Minibinder variants against an archaeal DUF424 protein

The binder covers a surface of strands, flanking loops and a short helical stretch on a DUF424 domain-containing protein from Archaea. It is a minibinder of 92 residues, with four helices and a short strand. All structures and binding outcomes here are computer predictions, not measurements.

Target sequence: MAGNFYFKAHRHPEEVILAVCDEEILGQTFSEGDLRITVGEGFYGGDIIEEEELRTRLGTFTIINLVGNRVVDLAIAEGIVDPDAVMVIGGVKHAQAVTL

Starting binder: MTKEELIKSQVRELLKSDKEKQAIFEDIWDATSELLPELEALAEVLTFDELYDKYAEELKSKGIEITPDAKRVLAILASVVMQGENIEVLNQ

Predicted starting complex, target first:
């Protein structure tokens, strides 16, 4: 699926932590039942990149955080995210993955 | 479900394929769980590095060695707590 993403890398000495969300949802809040998620600009608000570039940058991470139906579906297709570990809040998918 | 329970379950899921790191996580959790409300409040104003360092300081103060495996588990926990800043649990 064509479309852009916000991408931010958070670095620590031995960690590369990626925060990626669908471009259209940055700063928004979604609610369902007792859960509420805000797509925080501080954590996710980095570079705006296209899908082809995102696929390249997904090649290296130790921890990844994803919010958005497009980005989570892409990460499942790439084999990064277990579909059984996806959380849906207010119709929006959220997932995390780690390299162990 | 509480925010604490959500964080714990998220880390357990991320580590589900690694029994050694699971055991390390349980030790870290037992050592830090009483301070979690304070650490969650700090997560609102701290960077990942600062939050990680706060956890590392707590473990060191309790005499817990930070091995390479412990560093990975701590980073994962800090990341989940940092992401938990964006997820609220109502009516807990």
């Amino acid at each position: 699926m064509a479309g852009n993403f916000y991408f931010k890398a958070h670095r620590h000495p031995e960690e590369v932590i990626l925060a990626v969300c669908d471009e259209e949802i940055l700063g928004q809040t979604f609610s369902e039942g007792d859960l509420r998620i805000t797509v925080g600009e501080g954590f996710y608000g980095g570079d705006i990149i296209e899908e082809e570039e995102l696929r390249t940058r997904l090649g290296t991470f130790t921890i990844i955080n994803l919010v958005g139906n497009r980005v989570v579906d892409l990460a499942i297709a790439e084999g990064i995210v277990d579909p059984d570990a996806v959380m849906v809040i207010g119709g929006v998918k959220h997932a995390q993955a780690v390299t162990l | 479900m509480t925010k604490e329970e959500l964080i714990k379950s998220q880390v357990r899921e991320l580590l589900k394929s690694d029994k050694e790191k699971q055991a390390i996580f349980e030790d870290i959790w037992d050592a830090t769980s009483e301070l979690l409300p304070e650490l969650e409040a700090l997560a609102e104003v701290l960077t990942f590095d600062e939050l990680y360092d706060k956890y590392a300081e707590e473990l060191k103060s309790k005499g817990i060695e930070i091995t390479p495996d412990a560093k990975r588990v701590l980073a994962i926990l800090a990341s989940v707590v940092m992401q938990g800043e964006n997820i609220e649990v109502l009516n807990q």

Mutated positions always belong to the binder, and target residues are marked as such. Each variant is built on and compared with the working design, initially the starting binder.

Variant 1. The mutations are A to K at position 41 (helix 2) and E to K at position 85 (helix 4), neither site in steady contact with the target. Predicted binding shows no net change, and the working design stays. Neither lysine finds a lasting partner, which probably explains the indifference.

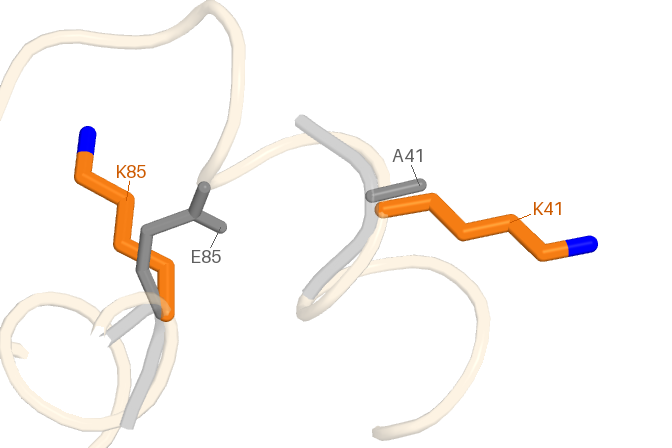
A to K at 41 and E to K at 85, old side chains gray and new orange, with no target residue (otherwise blue) near enough to draw. Only one of the repeated predictions is pictured each time, with dashes for its possible hydrogen bonds; some don't hold up in repeat predictions, and the text doesn't count them.

Variant 2. D to E at position 18 (a loop) and Y to F at position 52 (helix 3) alter residues grazing target L100 and H12; S to A at position 79 (helix 4) alters one resting on target I63. Modeling suggests that affinity is retained, and nothing is carried forward. Binder E18 and F52 settle against their neighbors, while A79 still meets target I63, so the serine hydroxyl appears dispensable.

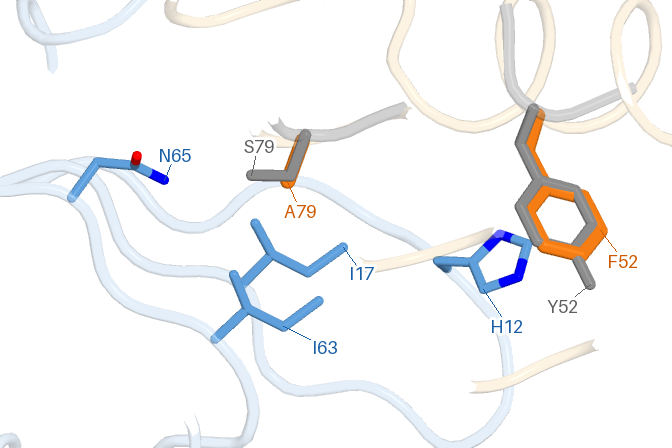
S to A at 79 and Y to F at 52, with target H12, I17, I63 and N65.

Variant 3. R to N at position 72 (helix 4) comes with E to Q at position 88 (the strand). The arginine forms a salt bridge with target E15 and hydrogen-bonds to the backbone of target T62 and T99; the glutamate pairs with target R36. Predicted affinity is down, and both mutations are dropped. The two salt bridges vanish, a likely cause, and the short asparagine loses the backbone bonds too.

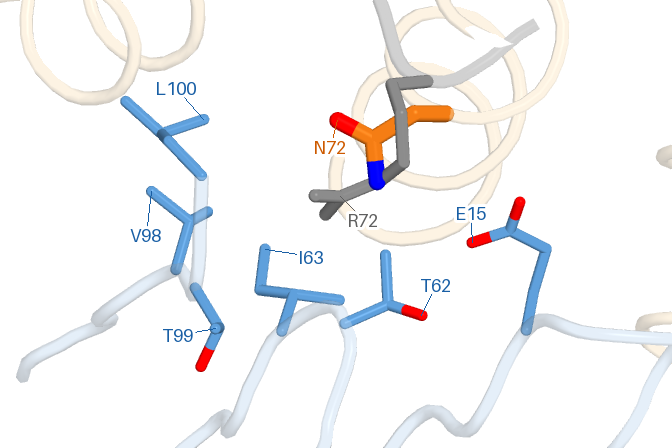
R to N at 72, with target E15, T62 and T99.

Variant 4. The binder is changed by F to S at position 48 (helix 3), which lies against target H12 and I17, and I to N at position 76 (helix 4), against target V98. A large impairment of predicted binding follows, and neither is kept. Both polar replacements largely lose contact, suggesting that one or both sites need nonpolar bulk.

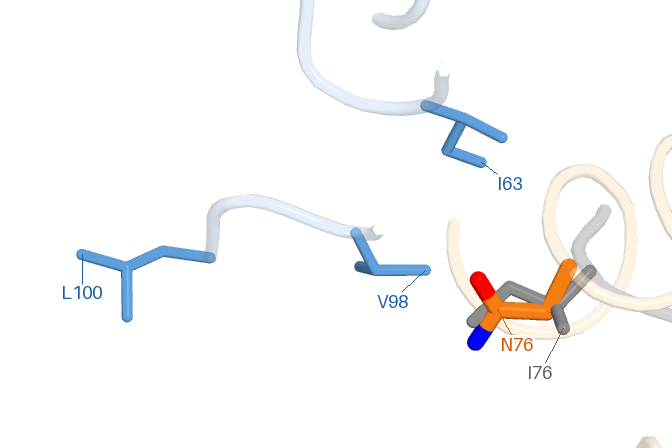
I to N at 76, with target I63, V98 and L100.

Variant 5. D to N at position 49 (helix 3) changes a hydrogen-bond partner of target H12, and I to Y at position 87 (the strand) a neighbor of target I37. Modeled affinity holds level, so the working design stands. The asparagine adds a bond to the backbone of target R11, and the tyrosine spreads across target L35, I37, M87 and I89. These extra contacts bring no evident benefit.

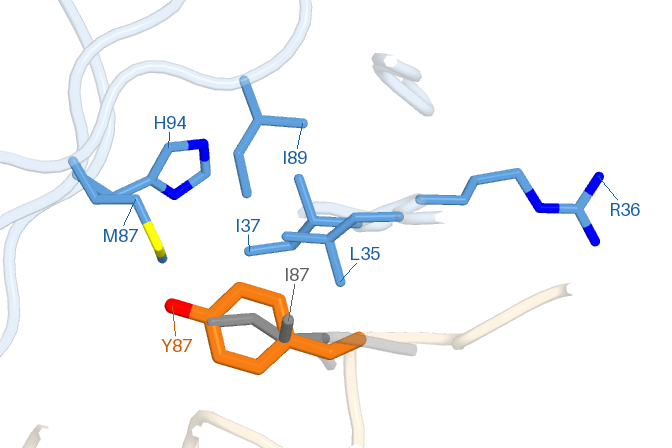
I to Y at 87, with target L35, I37, M87 and I89.

Variant 6. This combines L to R at position 14 (helix 1), R to V at position 72 and L to M at position 90 (a loop). The old residues meet target Q96 through V98, the target E15 site, and target D34 and R36, respectively. Predicted affinity is sharply down, and the variant is discarded. The binder cannot be placed reliably, so new contacts are unknown. Burying a charge at 14 and removing one at 72 are plausible causes.

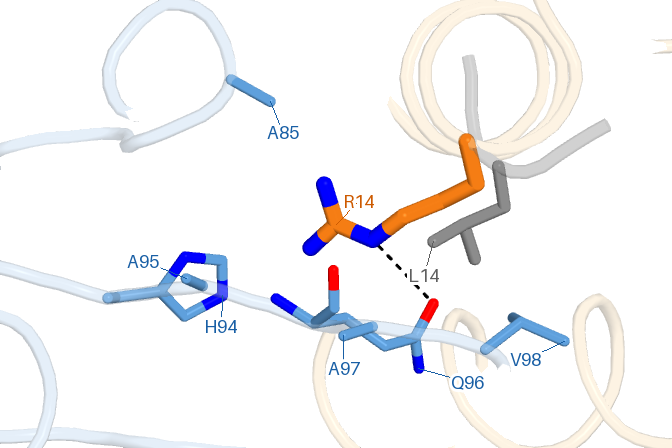
L to R at 14, with target Q96, A97 and V98.

Variant 7. The binder takes D to N at position 18, near target L100; E to K at position 88, paired with target R36; and L to R at position 90, against target D34 and R36. Predicted binding is impaired, and none is kept. Backbone pairing survives, but target R36 loses its salt bridge and leucine contact. Positive side chains probably suit this arginine poorly.

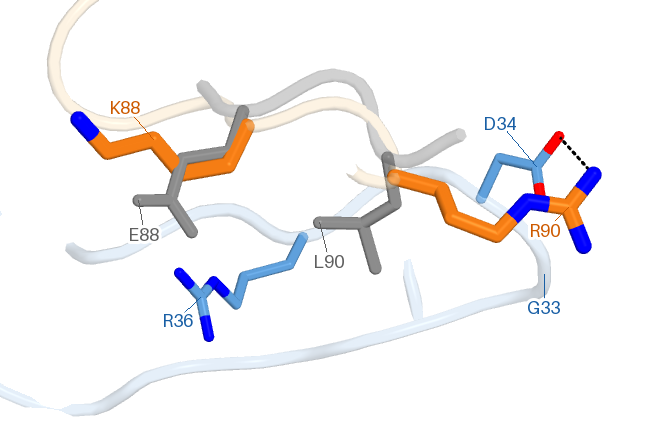
E to K at 88 and L to R at 90, with target G33, D34 and R36.

Variant 8. L to P at position 14, D to A at position 53 (helix 3) and E to Q at position 88 come together. The leucine covers target Q96 through V98, the aspartate has no steady partner, and the glutamate pairs with target R36. Modeling suggests a loss of affinity, leaving the working design unchanged. Proline touches only target V98 and may distort its helix, while glutamine keeps only the backbone bond; either could be responsible.

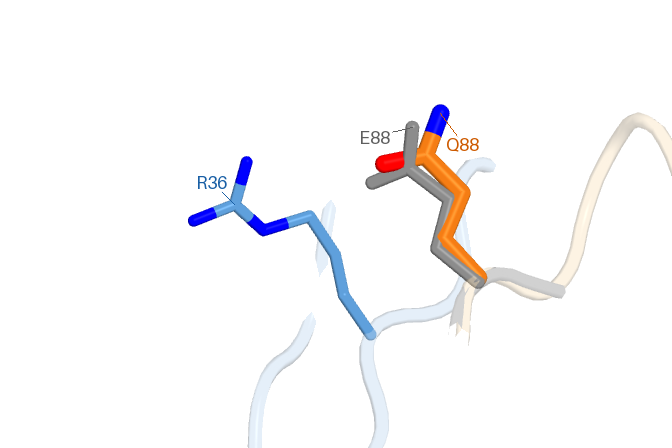
E to Q at 88, with target R36.

Variant 9. The mutations are M to F at position 82 (helix 4), on target F43; E to W at position 88, on target R36; and V to L at position 89 (the strand), skimming target D34 and L35. Computed affinity is down, and all are dropped. Phenylalanine has no steady contact, and tryptophan touches target R36 without the salt bridge or backbone bond, suggesting loosened strand pairing.

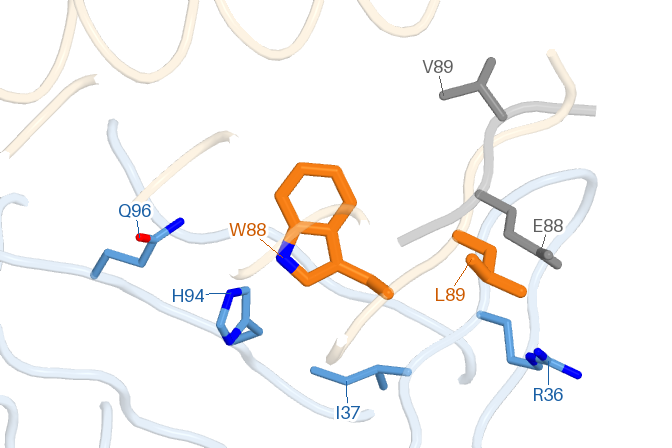
E to W at 88 and V to L at 89, the old binder overlaid on the new pose, with target R36 and I37.

Variant 10. The binder is changed by Y to W at position 52, M to Y at position 82 and E to Q at position 88, beside target H12, F43 and R36, respectively. Weaker predicted binding follows, and the working design stays. Both new rings rest on their neighbors, but glutamine nearly disengages from target R36, which likely outweighs any aromatic packing.

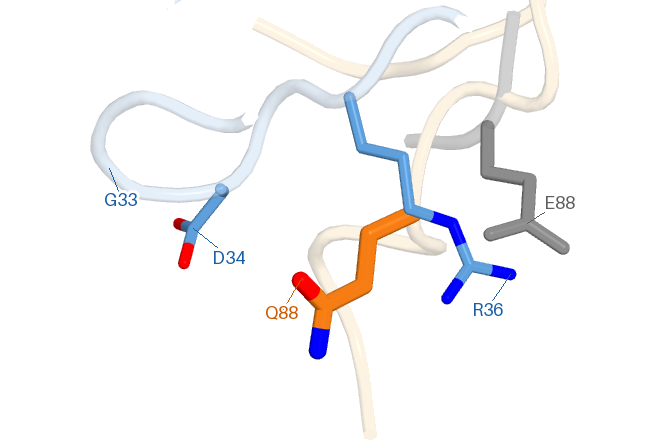
E to Q at 88, with target G33, D34 and R36.

Variant 11. K to N at position 71 and Q to D at position 83, both in helix 4, join I to D at position 87. The lysine brushes target E14, the glutamine bonds to target Y44 and touches target H94, and the isoleucine meets target I37. Modeling suggests little change in affinity, and nothing is adopted. Binder D83 hydrogen-bonds to target Y44, H94 and Q96, while binder D87 leaves target I37. A gain and a loss may cancel.

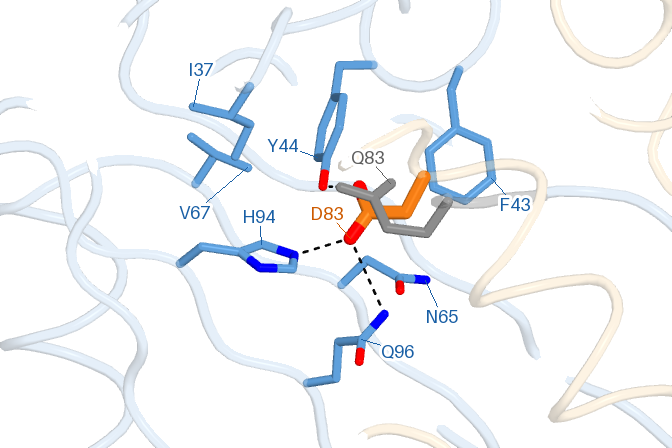
Q to D at 83, with target Y44, N65, H94 and Q96.

Variant 12. D to N at position 49, K to H at position 71 and E to K at position 88 alter neighbors of target H12, E14 and R36, respectively. Predicted affinity is down, and the variant is set aside. Binder N49 and H71 add hydrogen bonds, but binder K88 puts a positive charge beside target R36. Exchanging attraction for repulsion probably dominates.

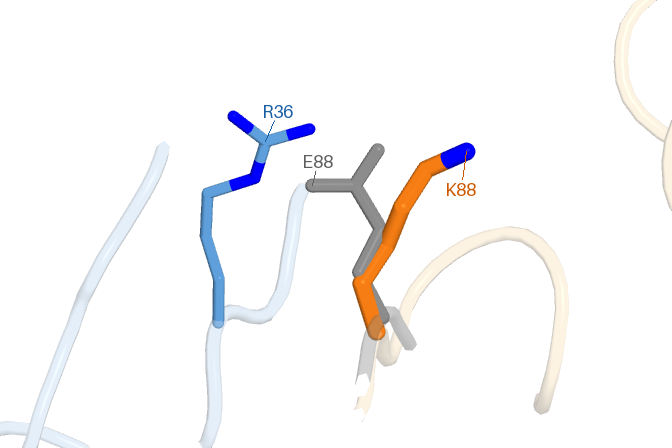
E to K at 88, with target R36.

Variant 13. The binder takes L to F at position 15 (helix 1), D to E at position 49 and I to E at position 87, replacing partners of target L100, H12 and I37. Predicted binding weakens, and none is kept. All three contacts disappear, binder E49 turns to target R11, and the binder sits differently on the target. That rearrangement obscures any single cause.

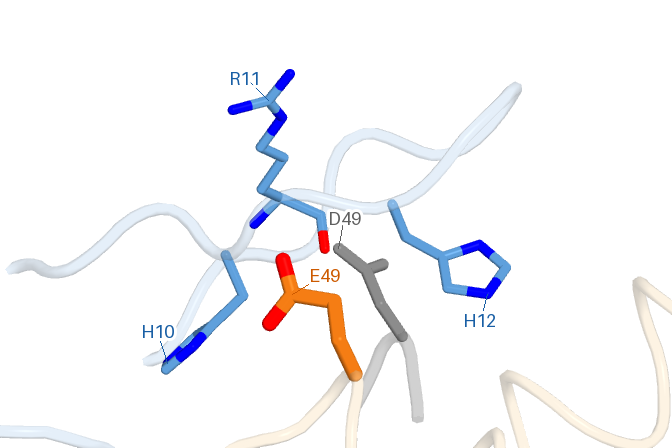
D to E at 49, with target H10, R11 and H12.

Variant 14. E to Q at position 13 (helix 1) accompanies V to T at position 80 (helix 4) and Q to D at position 83. The glutamate touches target A85 near the like-charged target D82, the valine grazes target Q96, and the old glutamine meets target Y44 and H94. Modeling suggests a gain in affinity, and this becomes the working design. Binder Q13 keeps its packing without the charge conflict, T80 remains peripheral, and D83 bonds to target N65, H94 and Q96. Relieved repulsion and new hydrogen bonds may both contribute, with binder I87 intact, unlike in variant 11.

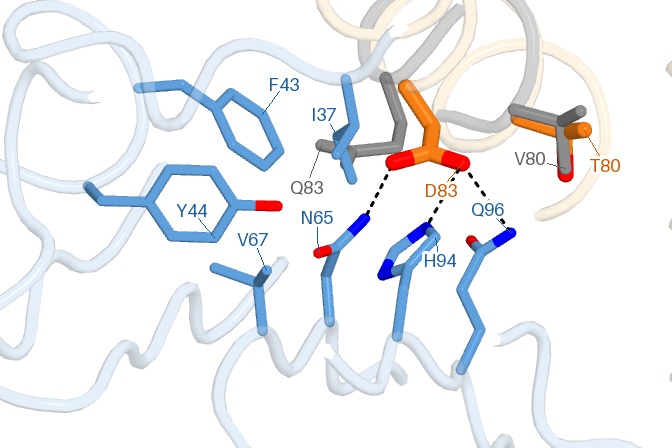
Q to D at 83 and V to T at 80, with target N65, H94 and Q96.

Variant 15. The mutations are R to P at position 72, paired with target E15; N to I at position 86 (helix 4), backbone-bonded to target T38; and I to R at position 87, now against target I37 and M87. Predicted affinity is far down, and all are dropped. The binder shifts, losing that salt bridge, backbone bond and packing. Proline may also disturb helix 4.

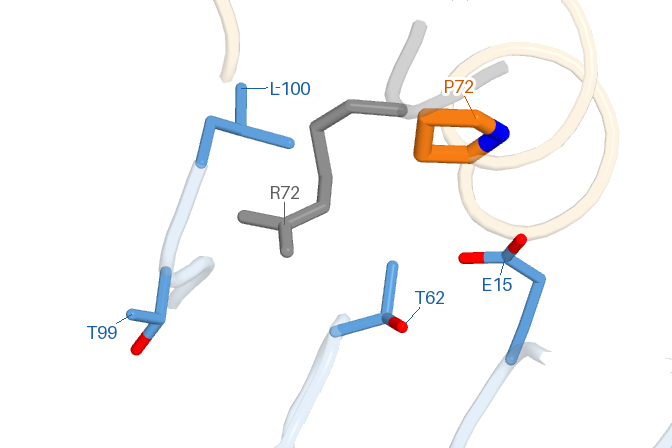
R to P at 72, with target E15, T62 and T99.

Variant 16. The binder is changed by K to H at position 71, R to H at position 72 and L to V at position 90. The first two currently form salt bridges with target E14 and E15; the leucine meets target D34 and R36. Predicted binding is greatly impaired, so the working design stands. Valine preserves its contacts and binder H72 still hydrogen-bonds, but both bridges are gone. Mostly neutral histidine seems a poor substitute beside this acidic loop.

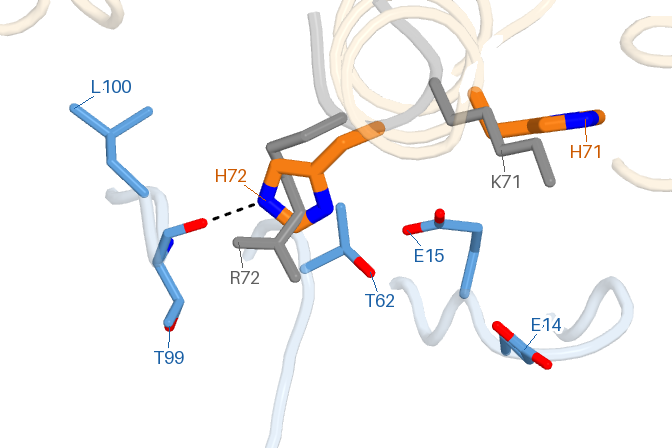
R to H at 72 and K to H at 71, with target E14, E15, T62 and T99.

Variant 17. L to F at position 39 (helix 2), which has no steady target contact, comes with S to N at position 79, against target I63. Modeled affinity rises, and both mutations enter the working design. Asparagine keeps the packing and hydrogen-bonds to target N65, while binder D83 gains a bond to target Y44. A fuller polar network is the likely reason, although binder F39, still without a target partner, could act through the fold.

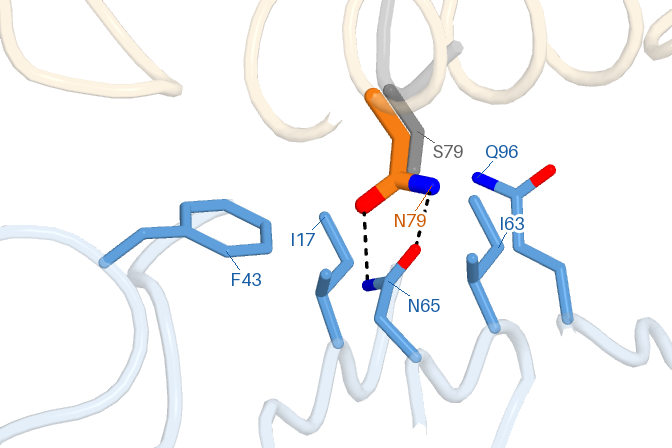
S to N at 79, with target I17, I63 and N65.

Variant 18. L to F at position 6 and Q to E at position 10 alter helix 1. Both old residues lightly touch target M87, and the glutamine also skims target H94 and Q96. Computed affinity is down, and neither is kept. Phenylalanine settles onto target M87, while glutamate remains marginal. The contacts do not clearly explain the loss, though an unpaired charge may be costly.

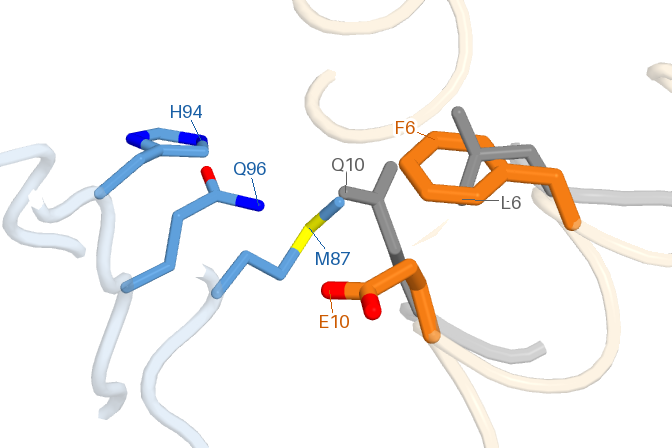
Q to E at 10 and L to F at 6, with target M87, H94 and Q96.

Variant 19. The binder takes Q to R at position 13, on target A85; Y to Q at position 52, now on target H12; and I to K at position 76, on target I63 and V98. A large loss of predicted binding follows, and the variant is discarded. Arginine keeps its contact, glutamine loses target H12, and lysine retains only target V98. Charge in this nonpolar patch is the likeliest problem, consistent with variant 4.

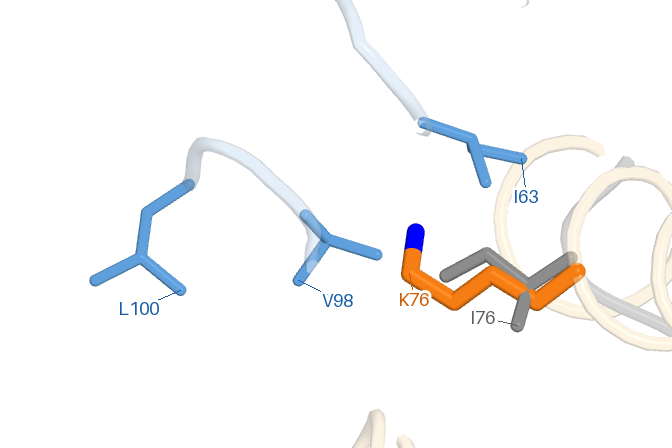
I to K at 76, with target I63, V98 and L100.

The best design overall is variant 17, predicted to bind far better than the start. It carries E to Q at position 13, L to F at position 39, S to N at position 79, V to T at position 80 and Q to D at position 83, and its interface is modeled with confidence.

Final binder: MTKEELIKSQVRQLLKSDKEKQAIFEDIWDATSELLPEFEALAEVLTFDELYDKYAEELKSKGIEITPDAKRVLAILANTVMDGENIEVLNQ

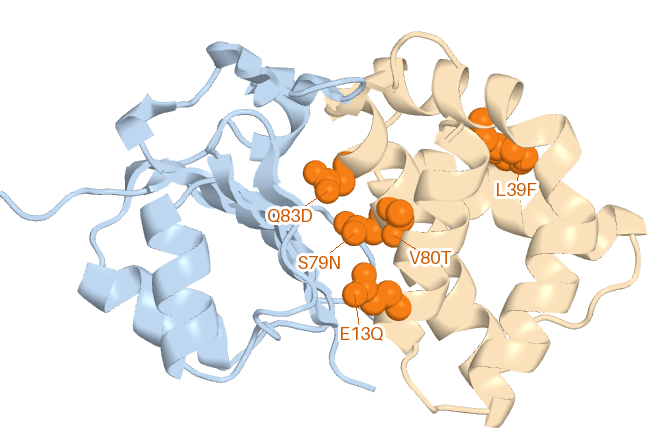
The whole final complex, target pale blue and binder pale orange, with side chains that differ from the start as orange spheres.

Because mutations always come in groups, the preferences of single positions are inferences. The predictions favor a nonpolar center, with binder I76 on target I63 and V98, binder L14 over target Q96 through V98, and binder F48 against target H12 and I17. They also favor complementary charges around it: arginine at 72 for target E15, and glutamate at 88 for target R36, on a binder segment that pairs its backbone with the target's. Every variant replacing either charged residue has weaker predicted binding.

At the polar patch of target Y44, N65, H94 and Q96, the predictions favor compact hydrogen-bonding side chains, asparagine at 79 and aspartate at 83, with a hydrophobic residue retained at 87. They also lean toward a neutral residue at 13, near target D82. They disfavor polar or charged residues in the nonpolar center, proline in the contacting helices, positive charge facing target R36, and extra packing obtained at the expense of the salt bridges at 72 and 88.